The target is a type II toxin-antitoxin system VapC family toxin from Saprospirales.

Target sequence: MNGKFLLDTNAVIGLLGGDAGLVQLLQSAVWVGVPVIVELEFLSFPNLSSSDEVLFAQFKNRVEIISLDAADTALLQQIIQLRRGFNLKLPDTIIAATALQRQAALLSNDAVFRRISSLSLQTF

Starting nanobody, numbered sequentially along the chain: EVQLVESGGGLVQAGGSLRLFCAASGFPFGFILMAWLRQAPGKRREWVALILDEGNPDYADSVKDRFTISRDNAKNTVSLQMNSLKPEDTAIYFCARVALGKDPLWGQGTQVTVSS

Modelled complex:
């Protein structure tokens, strides 16, 4: 398992909410990534307090936020292939493709990711 | 149950130093934002310093370069080293935990009194 993890939105929520398993797992991680679409979803929640926003800003300093860049043609092609092949919503394909590109385990409880056999999926 | 216990407060002369400690229990300590706040008599509680896990700390402008926050995840403690103390630093100092989706948790506070 090389210690590289990519987080979906619920994993970020769980971690920053103090989930003991996530904290223990990620304290020893070599690399932790968060796709920018996950950041957008998190910061779009209507009930975030100012202290929640400070917490997330501090969290961003400890992880890699991964952009979706139009010049990254390999990633874009991977997203297209996953969407065509697995009947997944576009945000899910972006998350999965990012994990594959970075050779990271995706931390997610969403069962739809089990459709992608090449994806290292870790539930929590 | 989740608990925060502050200690290390006291009376100190202006220009002096003091180190505060916060012992945390009942929650996993990593990736949780820990903070020191203070409340002077007749004033609002104000933010002093914050630290997420062993990452980059942040400070209020009024204490920058004089105070240092640190955490020891093995001991579940947060500390605040306070140097070059001024009478306006007189306050009750509170340790706080900020976690997403949970009410902020505060300790009972520890009194710091800086005499001229």
């Amino acid at each position: 398992m090389n210690g590289k993890f990519l987080l979906d939105t619920n994993a970020v929520i769980g971690l920053l909410g103090g989930d003991a398993g996530l904290v223990q797992l990620l304290q020893s991680a070599v690399w932790v990534g968060v796709p920018v679409i996950v950041e957008l979803e998190f910061l779009s929640f209507p009930n975030l307090s100012s202290s929640d926003e400070v917490l997330f800003a501090q969290f961003k300093n400890r992880v890699e936020i991964i952009s979706l860049d139009a010049a990254d043609t390999a990633l874009l092609q991977q997203i297209i292939q996953l969407r065509r092949g697995f009947n997944l919503k576009l945000p899910d394909t972006i998350i999965a493709a990012t994990a594959l590109q970075r050779q990271a385990a995706l931390l997610s409880n969403d069962a739809v990711f089990r459709r992608i056999s090449s994806l290292s999926l870790q539930t929590f | 149950e989740v608990q925060l216990v502050e200690s290390g407060g006291g009376l100190v002369q202006a220009g002096g130093s003091l180190r505060l400690f916060c012992a945390a229990s009942g929650f996993p300590f990593g990736f949780i934002l820990m903070a020191w706040l203070r409340q002077a008599p007749g004033k609002r509680r104000e933010w002093v310093a914050l630290i997420l896990d062993e990452g980059n700390p942040d400070y209020a402008d009024s204490v920058k370069d004089r105070f240092t926050i640190s955490r020891d995840n093995a001991k579940n403690t947060v500390s605040l080293q306070m140097n070059s103390l001024k009478p306006e630093d007189t306050a009750i100092y509170f340790c706080a935990r900020v976690a997403l989706g949970k009410d902020p948790l505060w300790g009972q506070g520890t009194q710091v009194t800086v005499s001229s």

All structures and binding outcomes described here are computed predictions rather than measurements.

The first round tries F31->L in the binder's CDR1, a mutation predicted to hinder binding severely. In the parent, the best design so far, F31 rests against target residues L15, L26, Q27 and F59. With leucine, the binder has no reliable modelled placement on the target. Leucine is still hydrophobic, so the size or flat face of the ring probably matters.

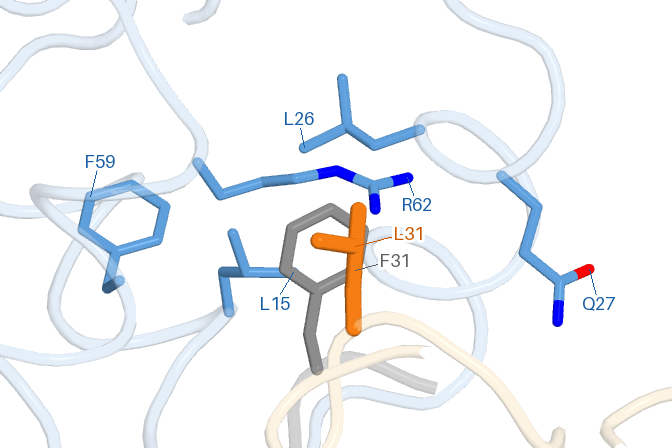
F31->L beside target L15, L26, Q27, F59 and R62, with the old side chain in gray, the new one in orange and target residues in blue. In every panel, a dashed line is a polar contact in that particular model; a bond that most other predictions lack is treated as absent in the text.

In CDR2, the E54->D change sharply decreases the binder's predicted affinity. E54 has no consistent contact with the target, and aspartate keeps its charge while being one carbon shorter. Even so, the variant cannot be placed with confidence, a result the contacts do not explain.

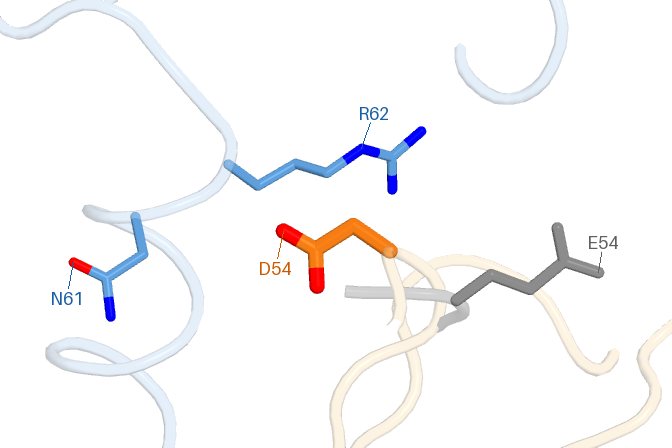
E54->D with target N61 and R62.

With F31->D in place, the binder is expected to bind far worse than the parent. Again, no dependable complex emerges. A short, charged side chain would lose the ring's contacts and be costly to strip of water beside the target's L15, L26 and F59.

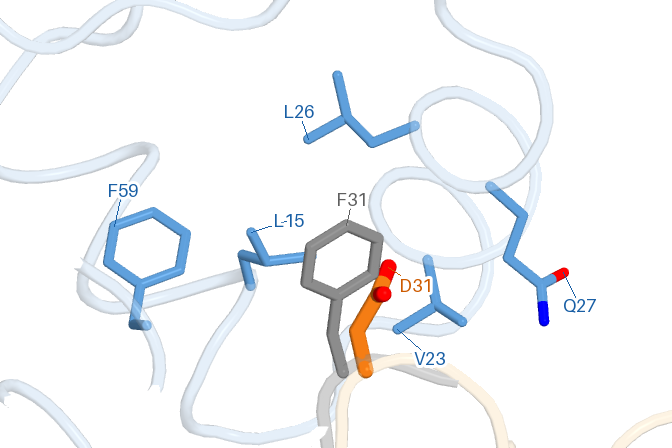
F31->D laid onto the parent's pose, with target L15, V23, L26, Q27 and F59.

One would expect the F31->S variant to bind much more weakly than the parent. Its position on the target is also uncertain. Serine carries no charge, but it is small and polar, and presumably leaves the hydrophobic patch under the phenyl ring uncovered.

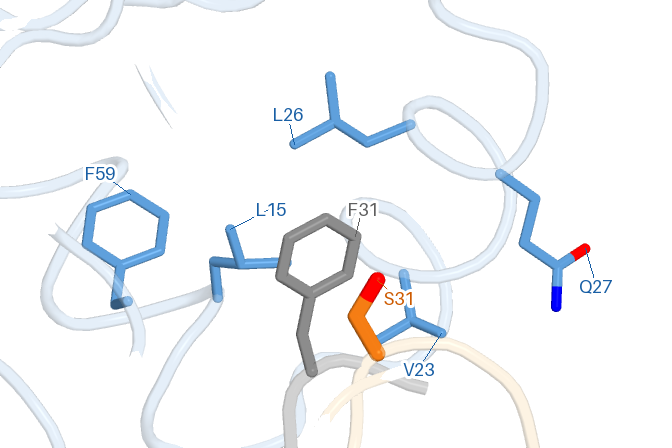
F31->S with target L15, V23, L26, Q27 and F59.

For the F31->W variant, predicted binding is stronger than the parent's. Tryptophan keeps the contacts with target L15, L26 and F59, gives up Q27, and reaches V23, V32, R62 and V63. It also hydrogen-bonds to the backbone of L26, while binder N56 comes to touch target N61. The indole ring seems to fill the site more completely, and it brings an NH donor that phenylalanine lacks. This variant becomes the parent.

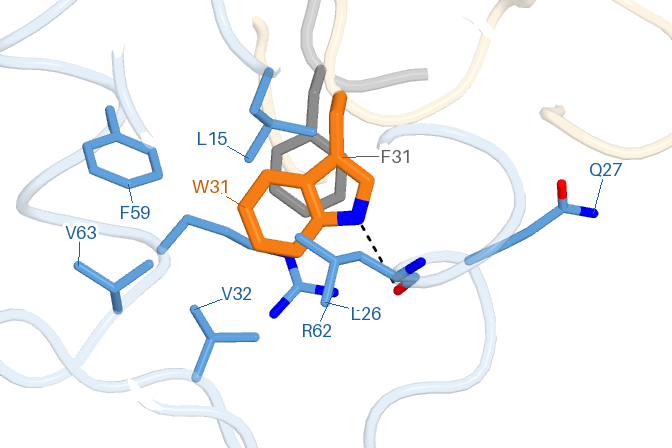
F31->W with target L15, L26, Q27, V32, F59, R62 and V63.

For this binder, P28->L in CDR1 is predicted to be roughly neutral. Proline lies against target A20 and V23, whereas leucine touches Q24 instead. One modest contact patch apparently substitutes for another, and the parent keeps P28.

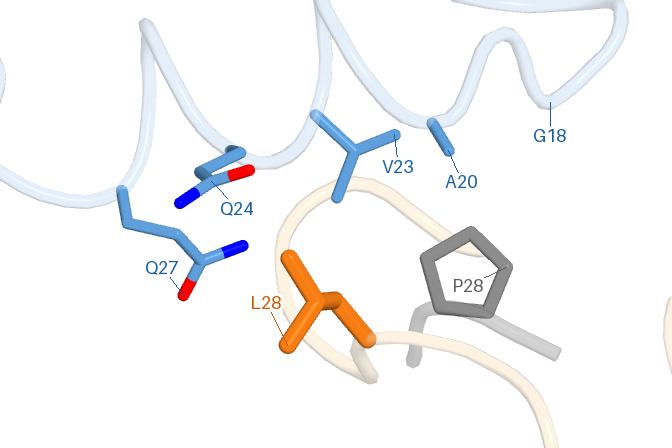
P28->L with target G18, A20, V23, Q24 and Q27.

Within CDR3, the A99->L change increases the binder's predicted affinity. Alanine and leucine both sit against target G17, so no new partner accounts for the gain. Glycine has no side chain, and a larger nonpolar group may cover its exposed backbone more fully. L99 is carried forward alongside W31.

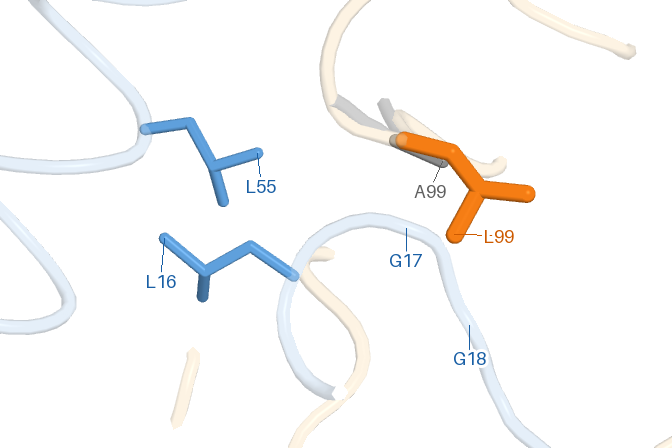
A99->L with target L16, G17, G18 and L55.

With L33->Y in CDR1, the modelled binder holds the target less well. Tyrosine retains leucine's contacts with target L55 and Q58, adds L16, and hydrogen-bonds to the L55 backbone. Binder L50, V98 and L100 also close in on L55. However, binder P28 leaves target A20, and binder G101 loses its backbone hydrogen bond to target D52. The bulkier ring may shift the binder at a cost that outweighs the added contacts, so L33 stays.

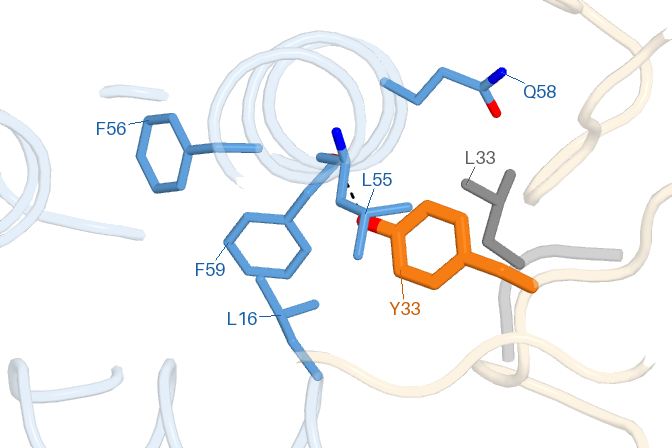
L33->Y with target L16, L55, F56, Q58 and F59.

One would expect the P28->N variant to bind about as tightly as the parent. Asparagine stays against target V23, lets go of A20, and forms hydrogen bonds with Q24 and Q27. Such bonds probably just replace ones these groups would otherwise make with water. Proline is retained.

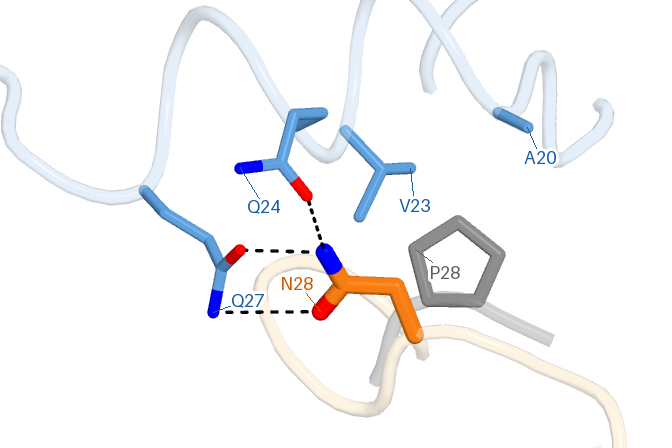
P28->N with target A20, V23, Q24 and Q27.

The L99->H variant has far weaker predicted binding than the parent. Where leucine simply rests on target G17, histidine touches both G17 and G18 and hydrogen-bonds to the G17 backbone. That bond may not repay the cost of removing a polar ring from water, and leucine remains.

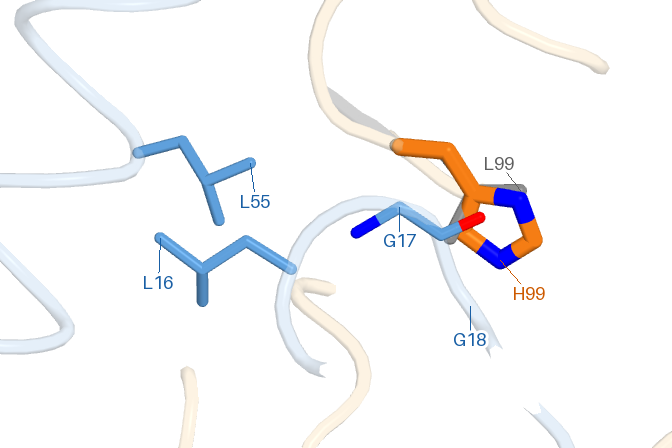
L99->H with target L16, G17, G18 and L55.

In CDR3, V98->I is predicted to make little difference to binding. Valine only grazes target S51 and L55, and isoleucine does the same. The extra carbon seems to find nothing more to cover, so the parent is unchanged.

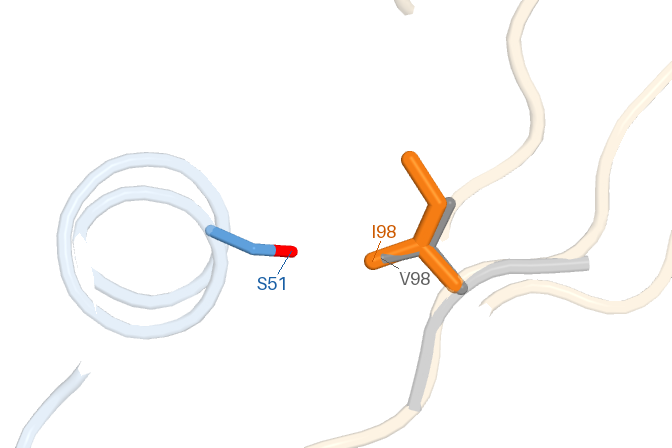
V98->I with target S51.

The L99->K change lowers the binder's predicted affinity. Lysine hydrogen-bonds to the backbone of target G17 but loses the close packing that leucine has there. A flexible, charged side chain appears to be a poor replacement for a nonpolar cover, and it is not kept.

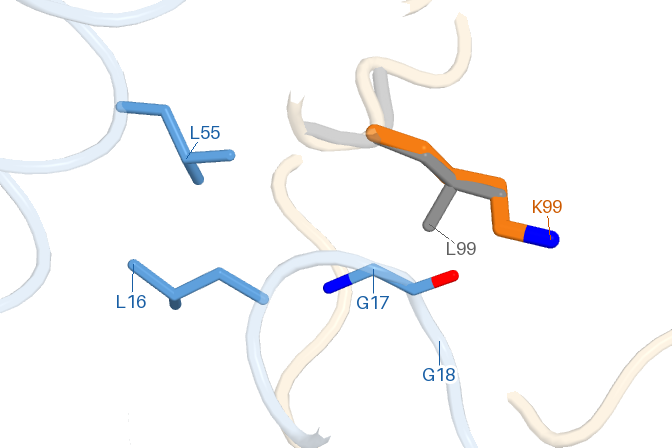
L99->K with target L16, G17, G18 and L55.

With G30->S in CDR1, the binder is expected to bind the target better. Glycine only brushes target V23 and Q27, while serine makes a backbone hydrogen bond with target R62. The neighbouring binder W31 also settles against target V23, a contact seen when tryptophan was introduced but not steady in this parent. Serine allows fewer backbone conformations than glycine and may hold the loop in a useful shape. S30 joins W31 and L99 in the parent.

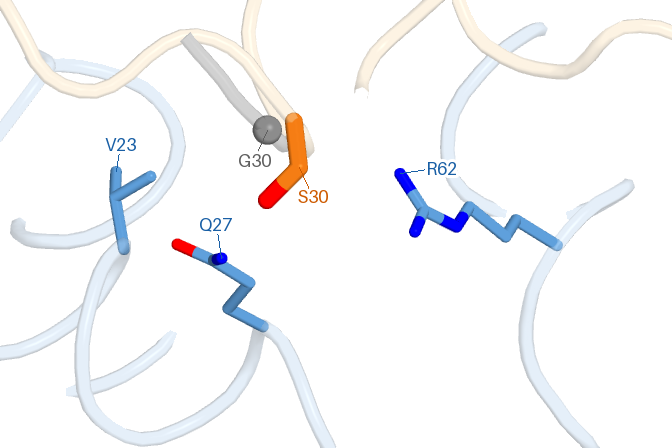
G30->S with target V23, Q27 and R62.

One would expect the CDR2 variant L50->I to bind much as the parent does. Leucine makes only glancing contact with target V54 and Q58, and isoleucine sits more firmly against Q58. Rearranging the same nonpolar atoms seems too small a change to matter here, and L50 stays.

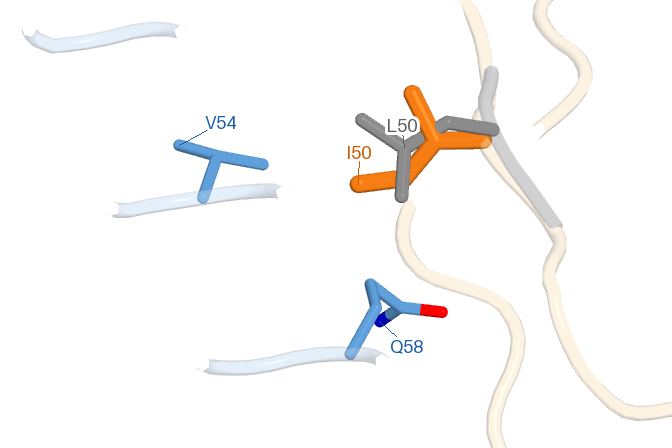
L50->I with target V54 and Q58.

For the L33->E variant, modelled binding is weaker than the parent's. Glutamate still touches target L55 but loses Q58. New contacts from binder I32 to target V23 and from binder D53 to target N61 do not make up the difference. A charge beside the hydrophobic L55 is probably unfavorable. Together with the tyrosine result, this suggests that position 33 suits a medium-sized nonpolar residue, and leucine is kept.

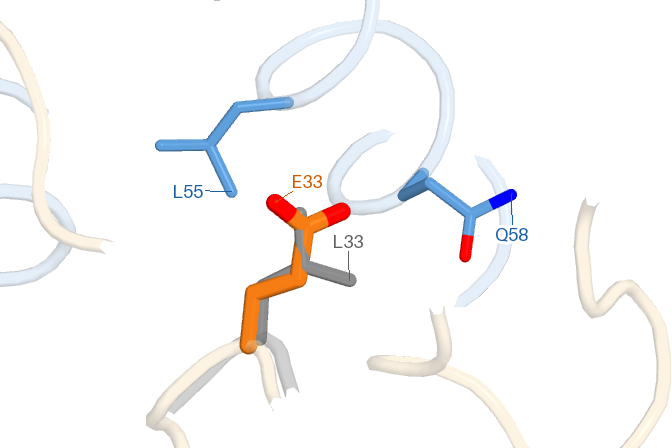
L33->E with target L55 and Q58.

For this binder, F29->V in CDR1 comes out about neutral in the predictions. Phenylalanine just skims target V23, and valine has no lasting target contact. Binder P28 loses its contact with target A20, and binder N56 its backbone hydrogen bond to target Q58, without an evident net cost. The parent keeps F29.

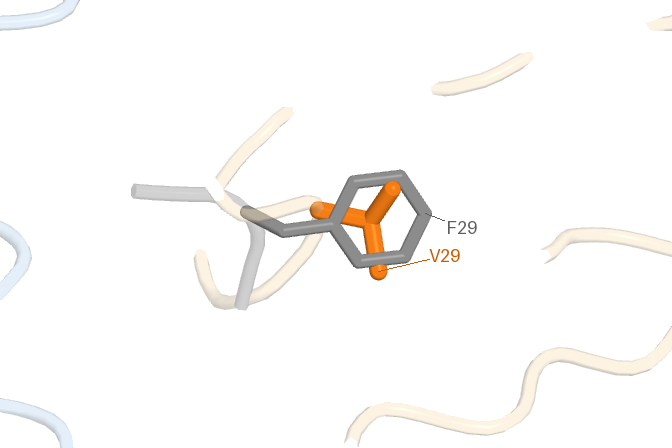
F29->V, with no target residue close enough to be drawn.

Within the binder, the L99->Q change greatly decreases predicted affinity. Glutamine lies against target G17 as leucine does, but over in CDR1, S30 loses its hydrogen bond to target R62 and W31 loses target V23. A polar group at position 99 may unsettle how the whole binder sits, in keeping with the weaker predictions for histidine and lysine. The mutation is dropped.

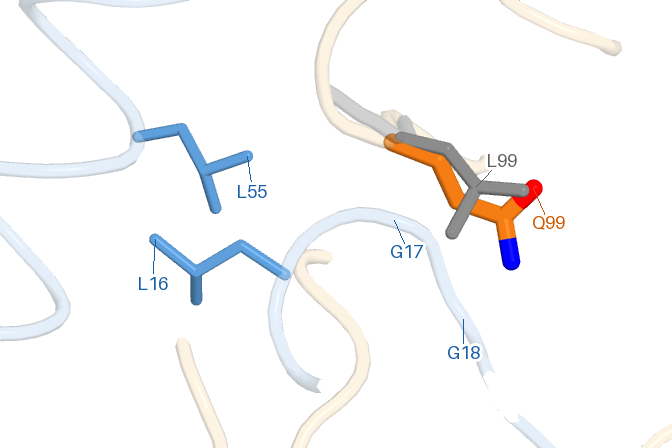
L99->Q with target L16, G17, G18 and L55.

The best design overall carries G30->S, F31->W and A99->L. It has a confidently modelled interface and is predicted to bind far better than the starting nanobody.

Final sequence: EVQLVESGGGLVQAGGSLRLFCAASGFPFSWILMAWLRQAPGKRREWVALILDEGNPDYADSVKDRFTISRDNAKNTVSLQMNSLKPEDTAIYFCARVLLGKDPLWGQGTQVTVSS

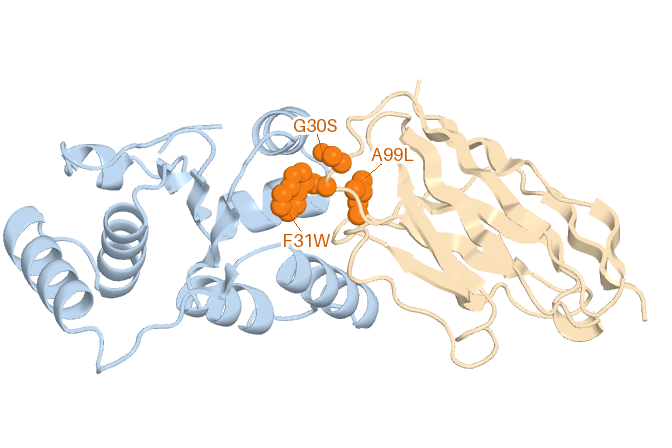
The whole final complex, with the target in pale blue, the binder in pale orange and the side chains that differ from the start as orange spheres.

Against this target, the predictions favor a large aromatic residue at binder position 31. Tryptophan does best among those tried, covering the mostly helical patch of target L15, V23, L26, F59 and R62, reaching V32 and V63, and hydrogen-bonding to the L26 backbone. Next to it, serine is preferred to glycine at position 30, where it makes a backbone hydrogen bond with target R62. The predictions also favor leucine at position 99, over target G17, and at position 33, against target L55 and Q58.

Other parts of the modelled interface were never mutated, so their preferences are untested. In CDR3, L100 nestles against target I13, L16, F42 and D52 and forms a backbone hydrogen bond with L16, while G101 makes one with D52. In CDR2, L52 lies against target Q58, F59 and R62, D53 forms a salt bridge with R62, and N56 engages Q58 and N61. Binder positions 28, 29, 50 and 98 tolerate the substitutions tried but gain nothing from them.

The predictions argue against smaller side chains at binder position 31, polar or charged ones at 99, tyrosine or glutamate at 33, and shortening E54 to aspartate. Extra hydrogen bonds alone are a poor guide, since several variants gain them and fare no better or even worse. What the predictions favor most is a well-fitted hydrophobic surface, with polar contacts that leave that fit intact.